Antibody Fv substitutions against a TNase-like domain-containing protein

The starting design was an antibody Fv modelled against a TNase-like domain-containing protein from Alphaproteobacteria, lying across a helical stretch and the neighbouring loops and strands. Every structure and binding effect described here was computed, not measured.

Target sequence, possibly a single domain: MVLRIIYISLLLTTYVSADIKIRKQNDLYCYDGDTCYVTYKGKNDKVRLLELDTPEISNPKCEQEYALGIDARNFVNNLISEGVSIKFKTEYNRDFFGRILSYIIVDGENVSKKMVSNGLGVIYDRSNKKDWCE

Starting design: VH: EVQLQQSGAELVKPGASVKLSCKASGYTFTDYVIHWVKQRPGQGLEWIGLINPESGFTYYNEKFKTRATLTVDKSSSTAYMQLSSLTSEDSAVYYCARSDFKTPNEYFDVWGTGTTVTVSS VL: QIVLTQSPALMAASPGEKVTITCSVSSSVSTSSLHWYQQKSETSPKPWIYGTSNLASGVPIRFSGSGSGTSYSLTISSLEAEDAATYYCQQFYKLPSTFGGGTKLEIK

Co-folded model of the target and the binder:
């Protein structure tokens, strides 16, 4: 099942919401807590979650950051795997690395907010990163 | 053909140290995490820790943290594990294995050939 | 740390039989973080099933994996002689990563 919902902003920004049916475990999965891969209609893409910064997995500053990064990745992927409705809320903007900037909404819940409320990320509004090693 | 070739068997005395090697070939060494795993005879597998060859970052199972040291040499695509203060409990086969840190499952898709360490007085 | 308990520890079955090996996990893990390895005598473990249900390269389609939460299984739909091995489950959900004690499968 593929269902798309489009939101249009009155401030000259356009949100495109899409329902993506997850048929296989690998159709949507997050490499770390804030970066995901999606496969849709045979094409792969990368998604960077908006308003979220999670501990690093590939280049952490300490063991605690790595362990928290694993926890964050596990949490987001559990939300995805247990979710019935998964929607992307995005303007299709891409960052410098070519990743689609998007919210992910699982069963009506904003993933970024749920990650932050569980201590697995912080609200990202600037480029400064939290020090997870304190 | 992706391979992790491990060094040959080691016979060592209690209290000594050993440094095991794991040479990677057939892929870009810095794209994969290297894990180390212990297997005692007739027993299961025990995870020792990991090293990311690109950054040098290490994470250790607490059981091994005071005696195991993981390092890499990027120029030779070789990972090393040094174990110190050896006892008979360290007699085992030691494997290296790799995982792709860009996947959420981090399963070990290639395992090394294994190095048997025998600690005897 | 998370303990994985495999059952049975040792079993034998005849060619053609359906075989199921279980992995009980002491606390819930994600399906993406539960893996299986096959190890034959005096050889290195081989990746077999990853993320609960995905077959590793070269694994025959008679193998399947399933489970969620605290209960996972590996199934062989029709046992063949070459399937005699020890099978280990692994979790990489919570550090440190841990393995089950193994299930040794023998052919009658």
């Amino acid at each position: 099942m593929v269902l798309r919902i489009i939101y249009i902003s009155l401030l000259l920004t356009t949100y495109v919401s899409a329902d993506i049916k997850i048929r296989k475990q690998n159709d949507l999965y997050c490499y770390d807590g804030d970066t995901c891969y999606v496969t849709y209609k045979g094409k792969n893409d990368k998604v960077r979650l908006l308003e979220l910064d999670t501990p690093e997995i590939s280049n952490p500053k300490c063991e605690q950051e790595y362990a928290l990064g694993i926890d964050a990745r596990n949490f987001v992927n559990n939300l995805i795997s247990e979710g019935v409705s998964i929607k992307f809320k995005t303007e299709y903007n891409r960052d410098f690395f070519g990743r689609i900037l998007s919210y992910i909404i699982v069963d009506g819940e904003n993933v970024s907010k749920k990650m932050v409320s569980n201590g697995l990320g912080v609200i990202y509004d600037r480029s400064n990163k939290k020090d997870w090693c304190e | 053909e992706v391979q992790l070739q491990q060094s040959g068997a080691e016979l060592v005395k209690p209290g000594a140290s050993v440094k095991l090697s794991c040479k990677a070939s057939g892929y870009t060494f810095t794209d994969y995490v290297i894990h180390w795993v212990k297997q005692r005879p007739g027993q299961g597998l025990e995870w020792i820790g990991l090293i990311n060859p690109e950054s040098g970052f290490t994470y250790y199972n607490e059981k091994f943290k005071t005696r195991a040291t993981l390092t890499v040499d990027k120029s030779s695509s070789t990972a090393y594990m040094q174990l110190s203060s050896l006892t008979s409990e360290d007699s085992a086969v030691y494997y290296c294995a790799r995982s792709d840190f860009k996947t959420p499952n981090e399963y070990f898709d290639v395992w090394g050939t294994g190095t048997t360490v025998t600690v005897s007085s | 740390q998370i303990v994985l308990t495999q059952s049975p520890a040792l079993m034998a079955a005849s060619p053609g039989e359906k075989v199921t090996i279980t992995c009980s996990v002491s606390s819930s893990v994600s399906t993406s973080s539960l893996h299986w390895y096959q190890q034959k005598s005096e050889t290195s473990p081989k990746p077999w099933i990853y993320g609960t249900s995905n077959l590793a390269s070269g694994v025959p389609i008679r193998f399947s994996g399933s489970g969620s939460g605290t209960s996972y299984s590996l199934t062989i739909s029709s046992l063949e002689a070459e399937d005699a091995a020890t099978y280990y489950c692994q979790q990489f959900y919570k550090l440190p990563s841990t393995f089950g004690g193994g299930t040794k499968l023998e052919i009658k």

Numbering runs sequentially along each chain, rather than by an antibody scheme. Heavy-chain CDR-H2 sat against target Ser58 to Tyr66, while CDR-H3 reached target Tyr29, Tyr31 and Arg73. Light-chain CDR-L3 followed the target helix from Tyr66 to Asn78, and CDR-L1 met target Gln25. Each candidate was built on and compared with the incumbent, the best design up to then.

Candidate 1. Light-chain p.Ser33Tyr replaced a CDR-L1 serine that only grazed target Asn74. Predicted binding was essentially unchanged, and the starting design stayed. The tyrosine packed against target Asn74 and hydrogen-bonded to it and Asn77, but heavy-chain Thr103 lost its backbone hydrogen bond to target Arg73. Gains and losses may have cancelled.

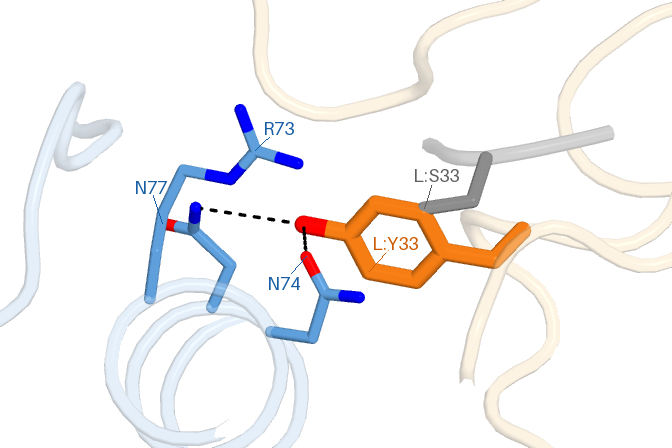
Light-chain p.Ser33Tyr near target Arg73, Asn74 and Asn77, with the old side chain gray, the new one orange and target residues blue. Throughout, dashed lines are the polar contacts of just the one model drawn; a bond that most other predictions lack is treated as absent in the text.

Candidate 2. Heavy-chain p.Phe57Tyr was paired with light-chain p.Leu95Phe. The CDR-H2 phenylalanine had rested on target Pro60, Cys62, Glu63 and Tyr66, and the CDR-L3 leucine on target Tyr66 and Ala67. The pair was predicted to weaken binding greatly and was dropped. No reliable placement emerged. Both substitutions added bulk around target Tyr66, but this candidate could not separate their effects.

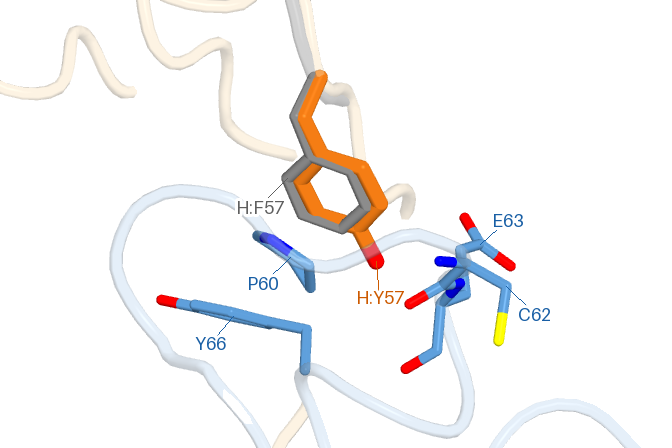
Heavy-chain p.Phe57Tyr laid onto the earlier pose, with target Pro60, Cys62, Glu63 and Tyr66.

Candidate 3. Heavy-chain p.Tyr59Arg changed a CDR-H2 ring that lay against target Glu63 and Tyr66. The predicted effect was strongly negative, so the tyrosine stayed. The model could not position the complex with confidence. Arginine might have paired with the glutamate, but probably could not replace the ring's flat packing surface.

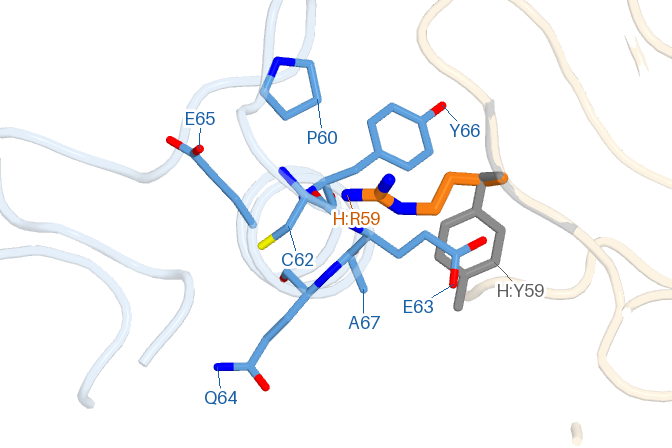
Heavy-chain p.Tyr59Arg laid onto the earlier pose, with target Glu63, Tyr66 and neighbours.

Candidate 4. Heavy-chain p.Phe57Leu put an aliphatic side chain where the ring had contacted target Pro60, Cys62, Glu63 and Tyr66. It was predicted to be severely damaging and was discarded. The binding mode became uncertain, suggesting that hydrophobicity alone was insufficient and that the ring's shape mattered.

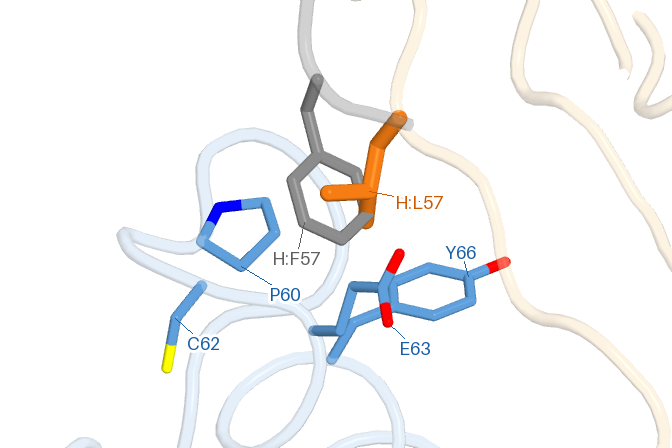
Heavy-chain p.Phe57Leu with target Pro60, Cys62, Glu63 and Tyr66.

Candidate 5. Heavy-chain p.Phe57Tyr, now alone, added a hydroxyl to the same ring over target Pro60 to Tyr66. This was predicted to weaken binding sharply, and the incumbent stood. Again there was no dependable pose. With leucine also disfavoured, the site appeared to suit phenylalanine closely, perhaps offering a hydroxyl neither room nor a partner.

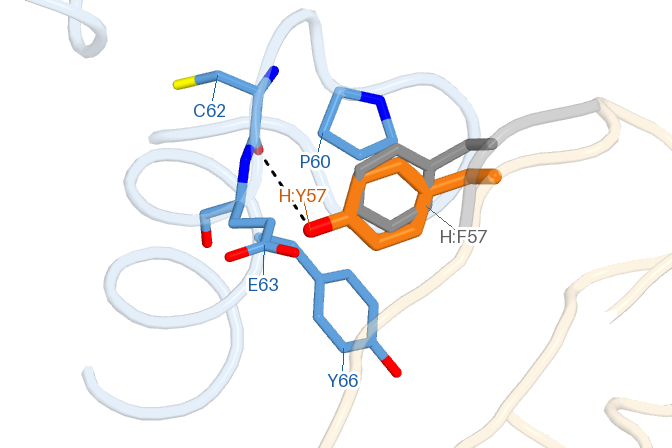
Heavy-chain p.Phe57Tyr beside target Pro60, Cys62, Glu63 and Tyr66.

Candidate 6. Light-chain p.Tyr93Leu altered a CDR-L3 residue that packed against target Asn74, bonded to it through the backbone and hydrogen-bonded to target Asn78. The predicted effect was negative, and the substitution was not kept. Leucine preserved the Asn74 contacts but lost the Asn78 bond, a likely cost of its nonpolar side chain. The bond from heavy-chain Thr103 to target Arg73 also disappeared.

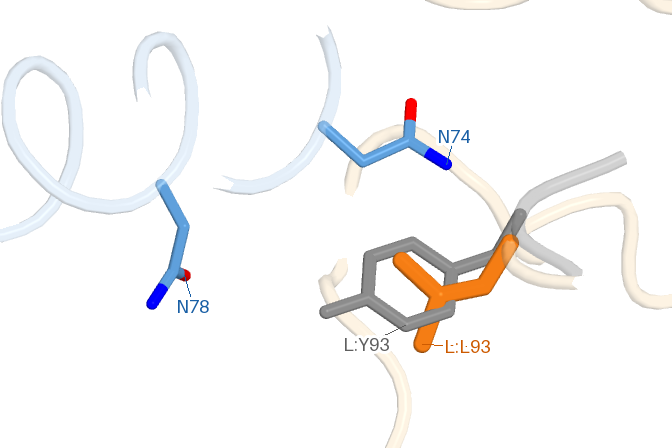
Light-chain p.Tyr93Leu with target Asn74 and Asn78.

Candidate 7. Heavy-chain p.Glu106Arg reversed the charge of a CDR-H3 residue that leaned on target Arg73 and formed a salt bridge with it. The reversal was predicted to be highly damaging and went no further. No trustworthy complex was obtained, plausibly because an attractive ion pair had become two repelling positive charges.

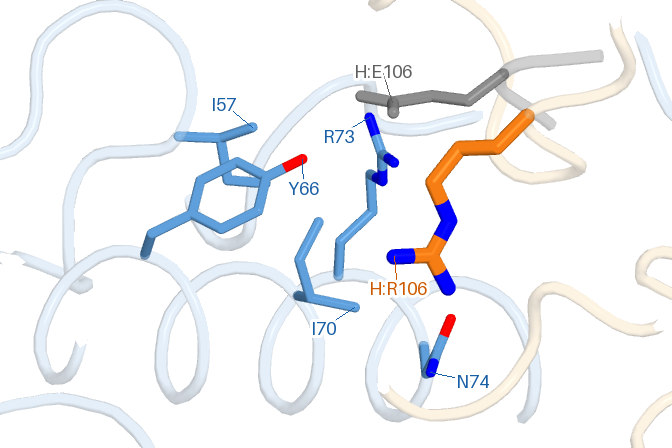
Heavy-chain p.Glu106Arg with target Arg73 and the surrounding Ile57, Tyr66, Ile70 and Asn74.

Candidate 8. Heavy-chain p.Pro104Gly removed a CDR-H3 proline that sat against target Tyr29 and Arg73. It was predicted to strengthen binding and became the incumbent. Glycine made backbone hydrogen bonds to both residues, heavy-chain Lys102 gained one to target Tyr37, and light-chain Ser32 settled against target Tyr29. Target Arg73 lost its bond to heavy-chain Thr103 and its packing with heavy-chain Glu106, though the salt bridge remained. Glycine is flexible and has the backbone NH that proline lacks, which probably let the loop fit more closely.

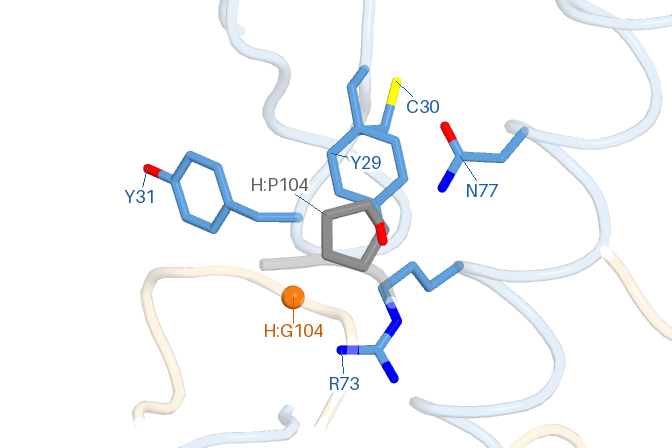
Heavy-chain p.Pro104Gly with target Tyr29, Cys30, Tyr31, Arg73 and Asn77.

Candidate 9. Heavy-chain p.Asn105Phe came with light-chain p.Tyr93Trp. The CDR-H3 asparagine had brushed target Tyr29 and Arg73, while the tyrosine engaged target Asn74 and Asn78. Together they were predicted to weaken binding markedly, and neither was retained. The phenylalanine reached target Gln25, and the tryptophan kept the Asn74 contacts but lost the Asn78 bond. The recently gained backbone bonds of heavy-chain Lys102 and Gly104 vanished too. A displaced CDR-H3 may have contributed, though neither substitution could be singled out.

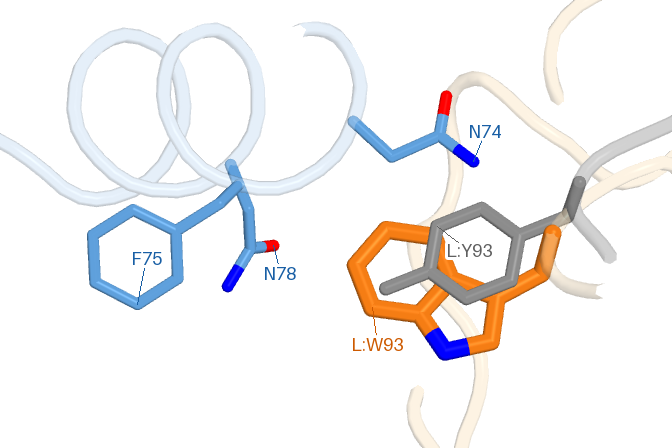
Light-chain p.Tyr93Trp with target Asn74, Phe75 and Asn78.

Candidate 10. Heavy-chain p.Tyr59Trp enlarged the ring lying on target Glu63 and Tyr66. Its predicted effect was heavily negative, leaving the incumbent in place. The docking arrangement was unresolved. Taken with the arginine result, this suggested a need for tyrosine's particular size and shape, beyond simply being aromatic.

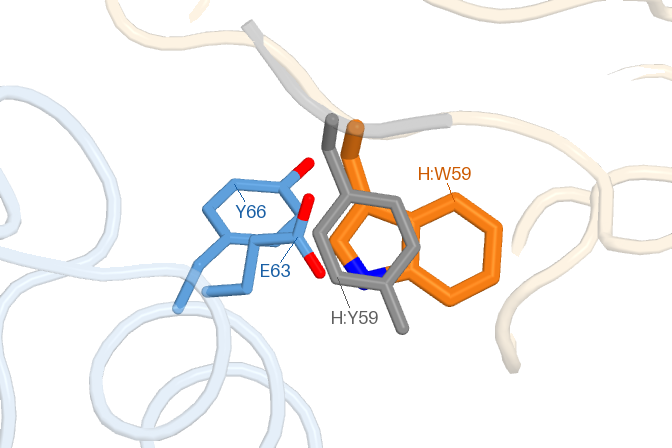
Heavy-chain p.Tyr59Trp with target Glu63 and Tyr66.

Candidate 11. Light-chain p.Leu95Phe, on its own, replaced the leucine tucked against target Tyr66 and Ala67. It was predicted to be very damaging and was set aside. The model found no convincing placement, perhaps because the larger, rigid ring could not fit against the helix. Each half of candidate 2 had now proved unfavourable separately.

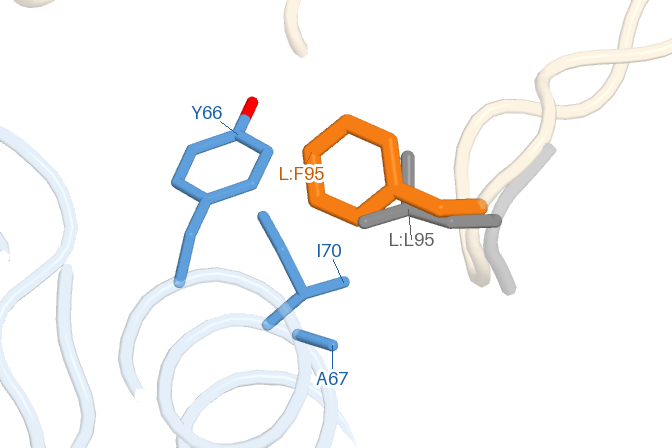
Light-chain p.Leu95Phe laid onto the earlier pose, with target Tyr66, Ala67 and Ile70.

Candidate 12. Heavy-chain p.Phe57Tyr revisited the ring on target Pro60, Cys62, Glu63 and Tyr66, this time with heavy-chain Gly104 present. It was again predicted to weaken binding greatly and was dropped. The pose remained uncertain, so the altered CDR-H3 apparently could not compensate for the hydroxyl.

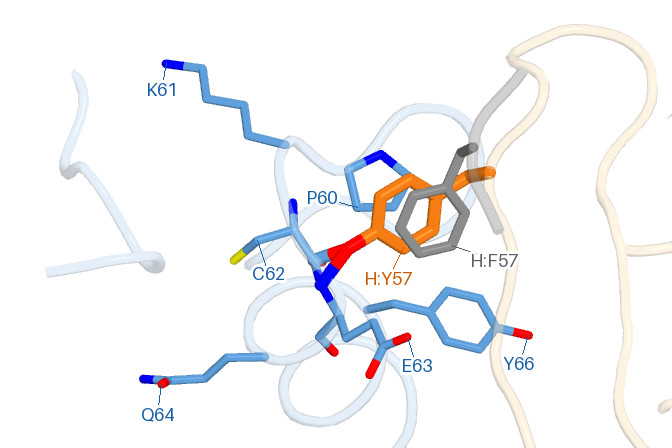
Heavy-chain p.Phe57Tyr with target Pro60 through Gln64 and Tyr66.

Candidate 13. Light-chain p.Ser32Arg lengthened a CDR-L1 residue resting on target Tyr29. The substitution was predicted to be advantageous and joined the incumbent. Arginine packed against the same tyrosine. Its longer side chain might have covered the ring better, but the unchanged contacts did not explain the gain.

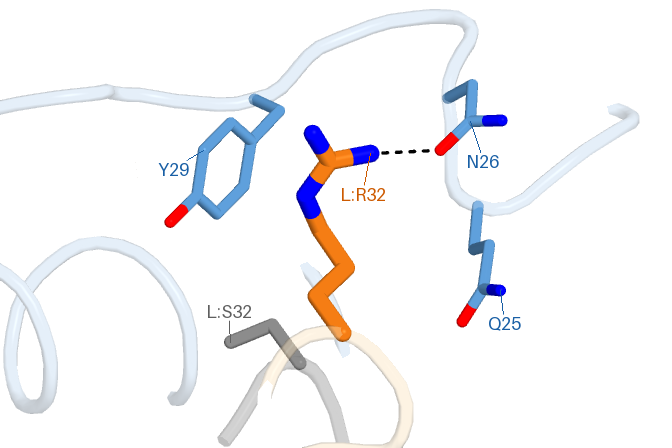
Light-chain p.Ser32Arg with target Gln25, Asn26 and Tyr29.

Candidate 14. Heavy-chain p.Tyr59Arg/p.Asn105Phe changed the tyrosine on target Glu63 and Tyr66 and the asparagine at the fringe of target Arg73. The predicted effect was strongly negative, and the incumbent was kept. No credible pose resulted. The arginine had already been damaging alone and could account for this, leaving the phenylalanine's own effect unknown.

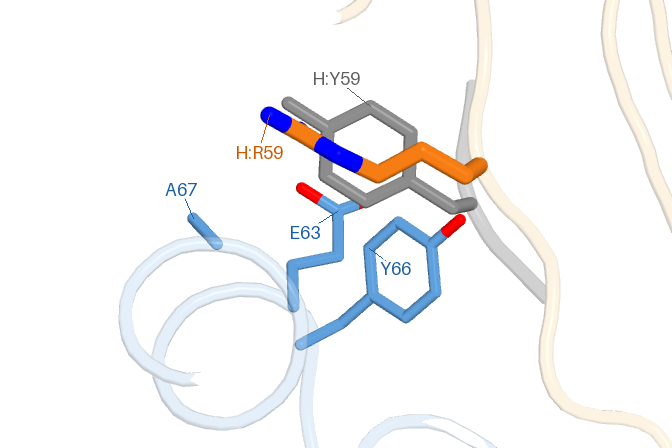
Heavy-chain p.Tyr59Arg with target Glu63, Tyr66 and Ala67.

Candidate 15. Heavy-chain p.Ser55Lys/p.Asp100Asn replaced a CDR-H2 serine hydrogen-bonded to target Asn59 and a CDR-H3 aspartate with no stable target contact. The pair was predicted to strengthen binding, and both passed into the incumbent. Lysine packed against target Asn59, heavy-chain Glu54 gained a hydrogen bond to that residue, and the new asparagine still made no lasting contact. Heavy-chain Lys102 moved its backbone bond from target Tyr37 to Tyr29 and approached the like-charged target Lys46. A better fit around Asn59 may have helped, but neither substitution was tested alone.

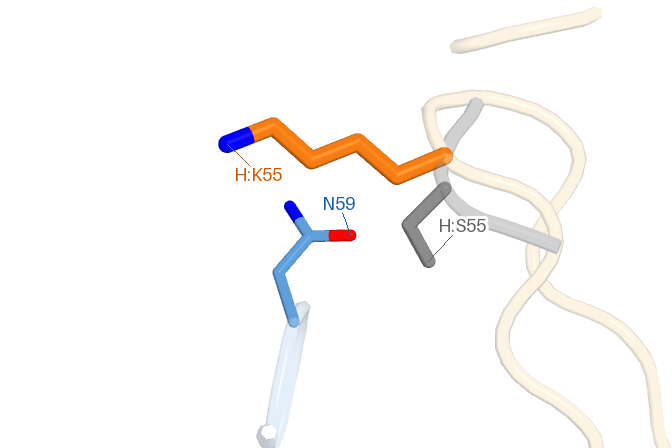
Heavy-chain p.Ser55Lys with target Asn59.

Candidate 16. Heavy-chain p.Glu54Gln neutralised the CDR-H2 glutamate hydrogen-bonded to target Asn59. It was predicted to be tolerated, with no clear gain, so the incumbent remained. Glutamine kept the bond, suggesting that this contact did not need a charge.

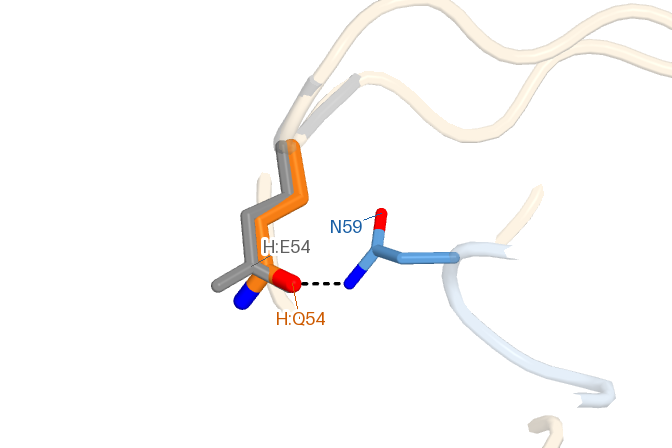
Heavy-chain p.Glu54Gln with target Asn59.

The best design overall was candidate 15, carrying heavy-chain p.Ser55Lys/p.Asp100Asn/p.Pro104Gly and light-chain p.Ser32Arg. It was predicted to bind far better than the starting design, with a confidently modelled interface.

Final design: VH: EVQLQQSGAELVKPGASVKLSCKASGYTFTDYVIHWVKQRPGQGLEWIGLINPEKGFTYYNEKFKTRATLTVDKSSSTAYMQLSSLTSEDSAVYYCARSNFKTGNEYFDVWGTGTTVTVSS VL: QIVLTQSPALMAASPGEKVTITCSVSSSVSTRSLHWYQQKSETSPKPWIYGTSNLASGVPIRFSGSGSGTSYSLTISSLEAEDAATYYCQQFYKLPSTFGGGTKLEIK

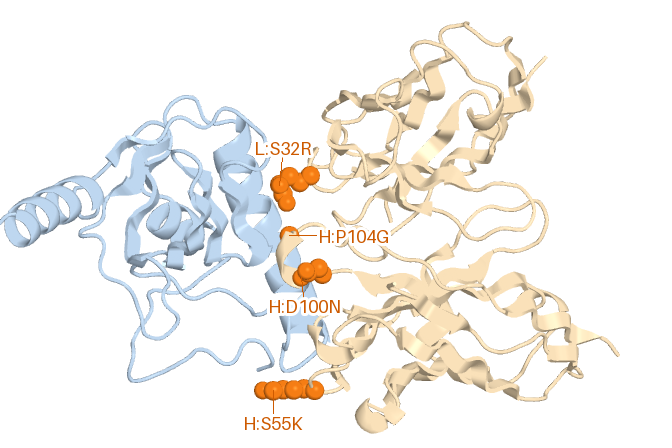
The whole final complex, with the target pale blue, the binder pale orange and side chains differing from the start as orange spheres.

Against this target, the predictions favoured a closely fitted cluster around target Tyr66: phenylalanine at heavy-chain 57, tyrosine at heavy-chain 59 and leucine at light-chain 95. Further along the helix, they favoured acidic heavy-chain Glu106 opposite target Arg73, flexible heavy-chain Gly104 bonding to that arginine through its backbone, and light-chain Tyr93 reaching target Asn74 and Asn78.

The edges appeared more adaptable. Light-chain Arg32 suited target Tyr29, and in the final model also contacted target Asn26 and Asn77. Near target Asn59, either glutamate or glutamine served at heavy-chain 54, while heavy-chain Lys55 was favoured only as tested, alongside heavy-chain Asn100. The predictions argued against resizing the Tyr66 cluster, even by a hydroxyl, facing target Arg73 with a positive charge at heavy-chain 106, or giving up the hydrogen bond to target Asn78.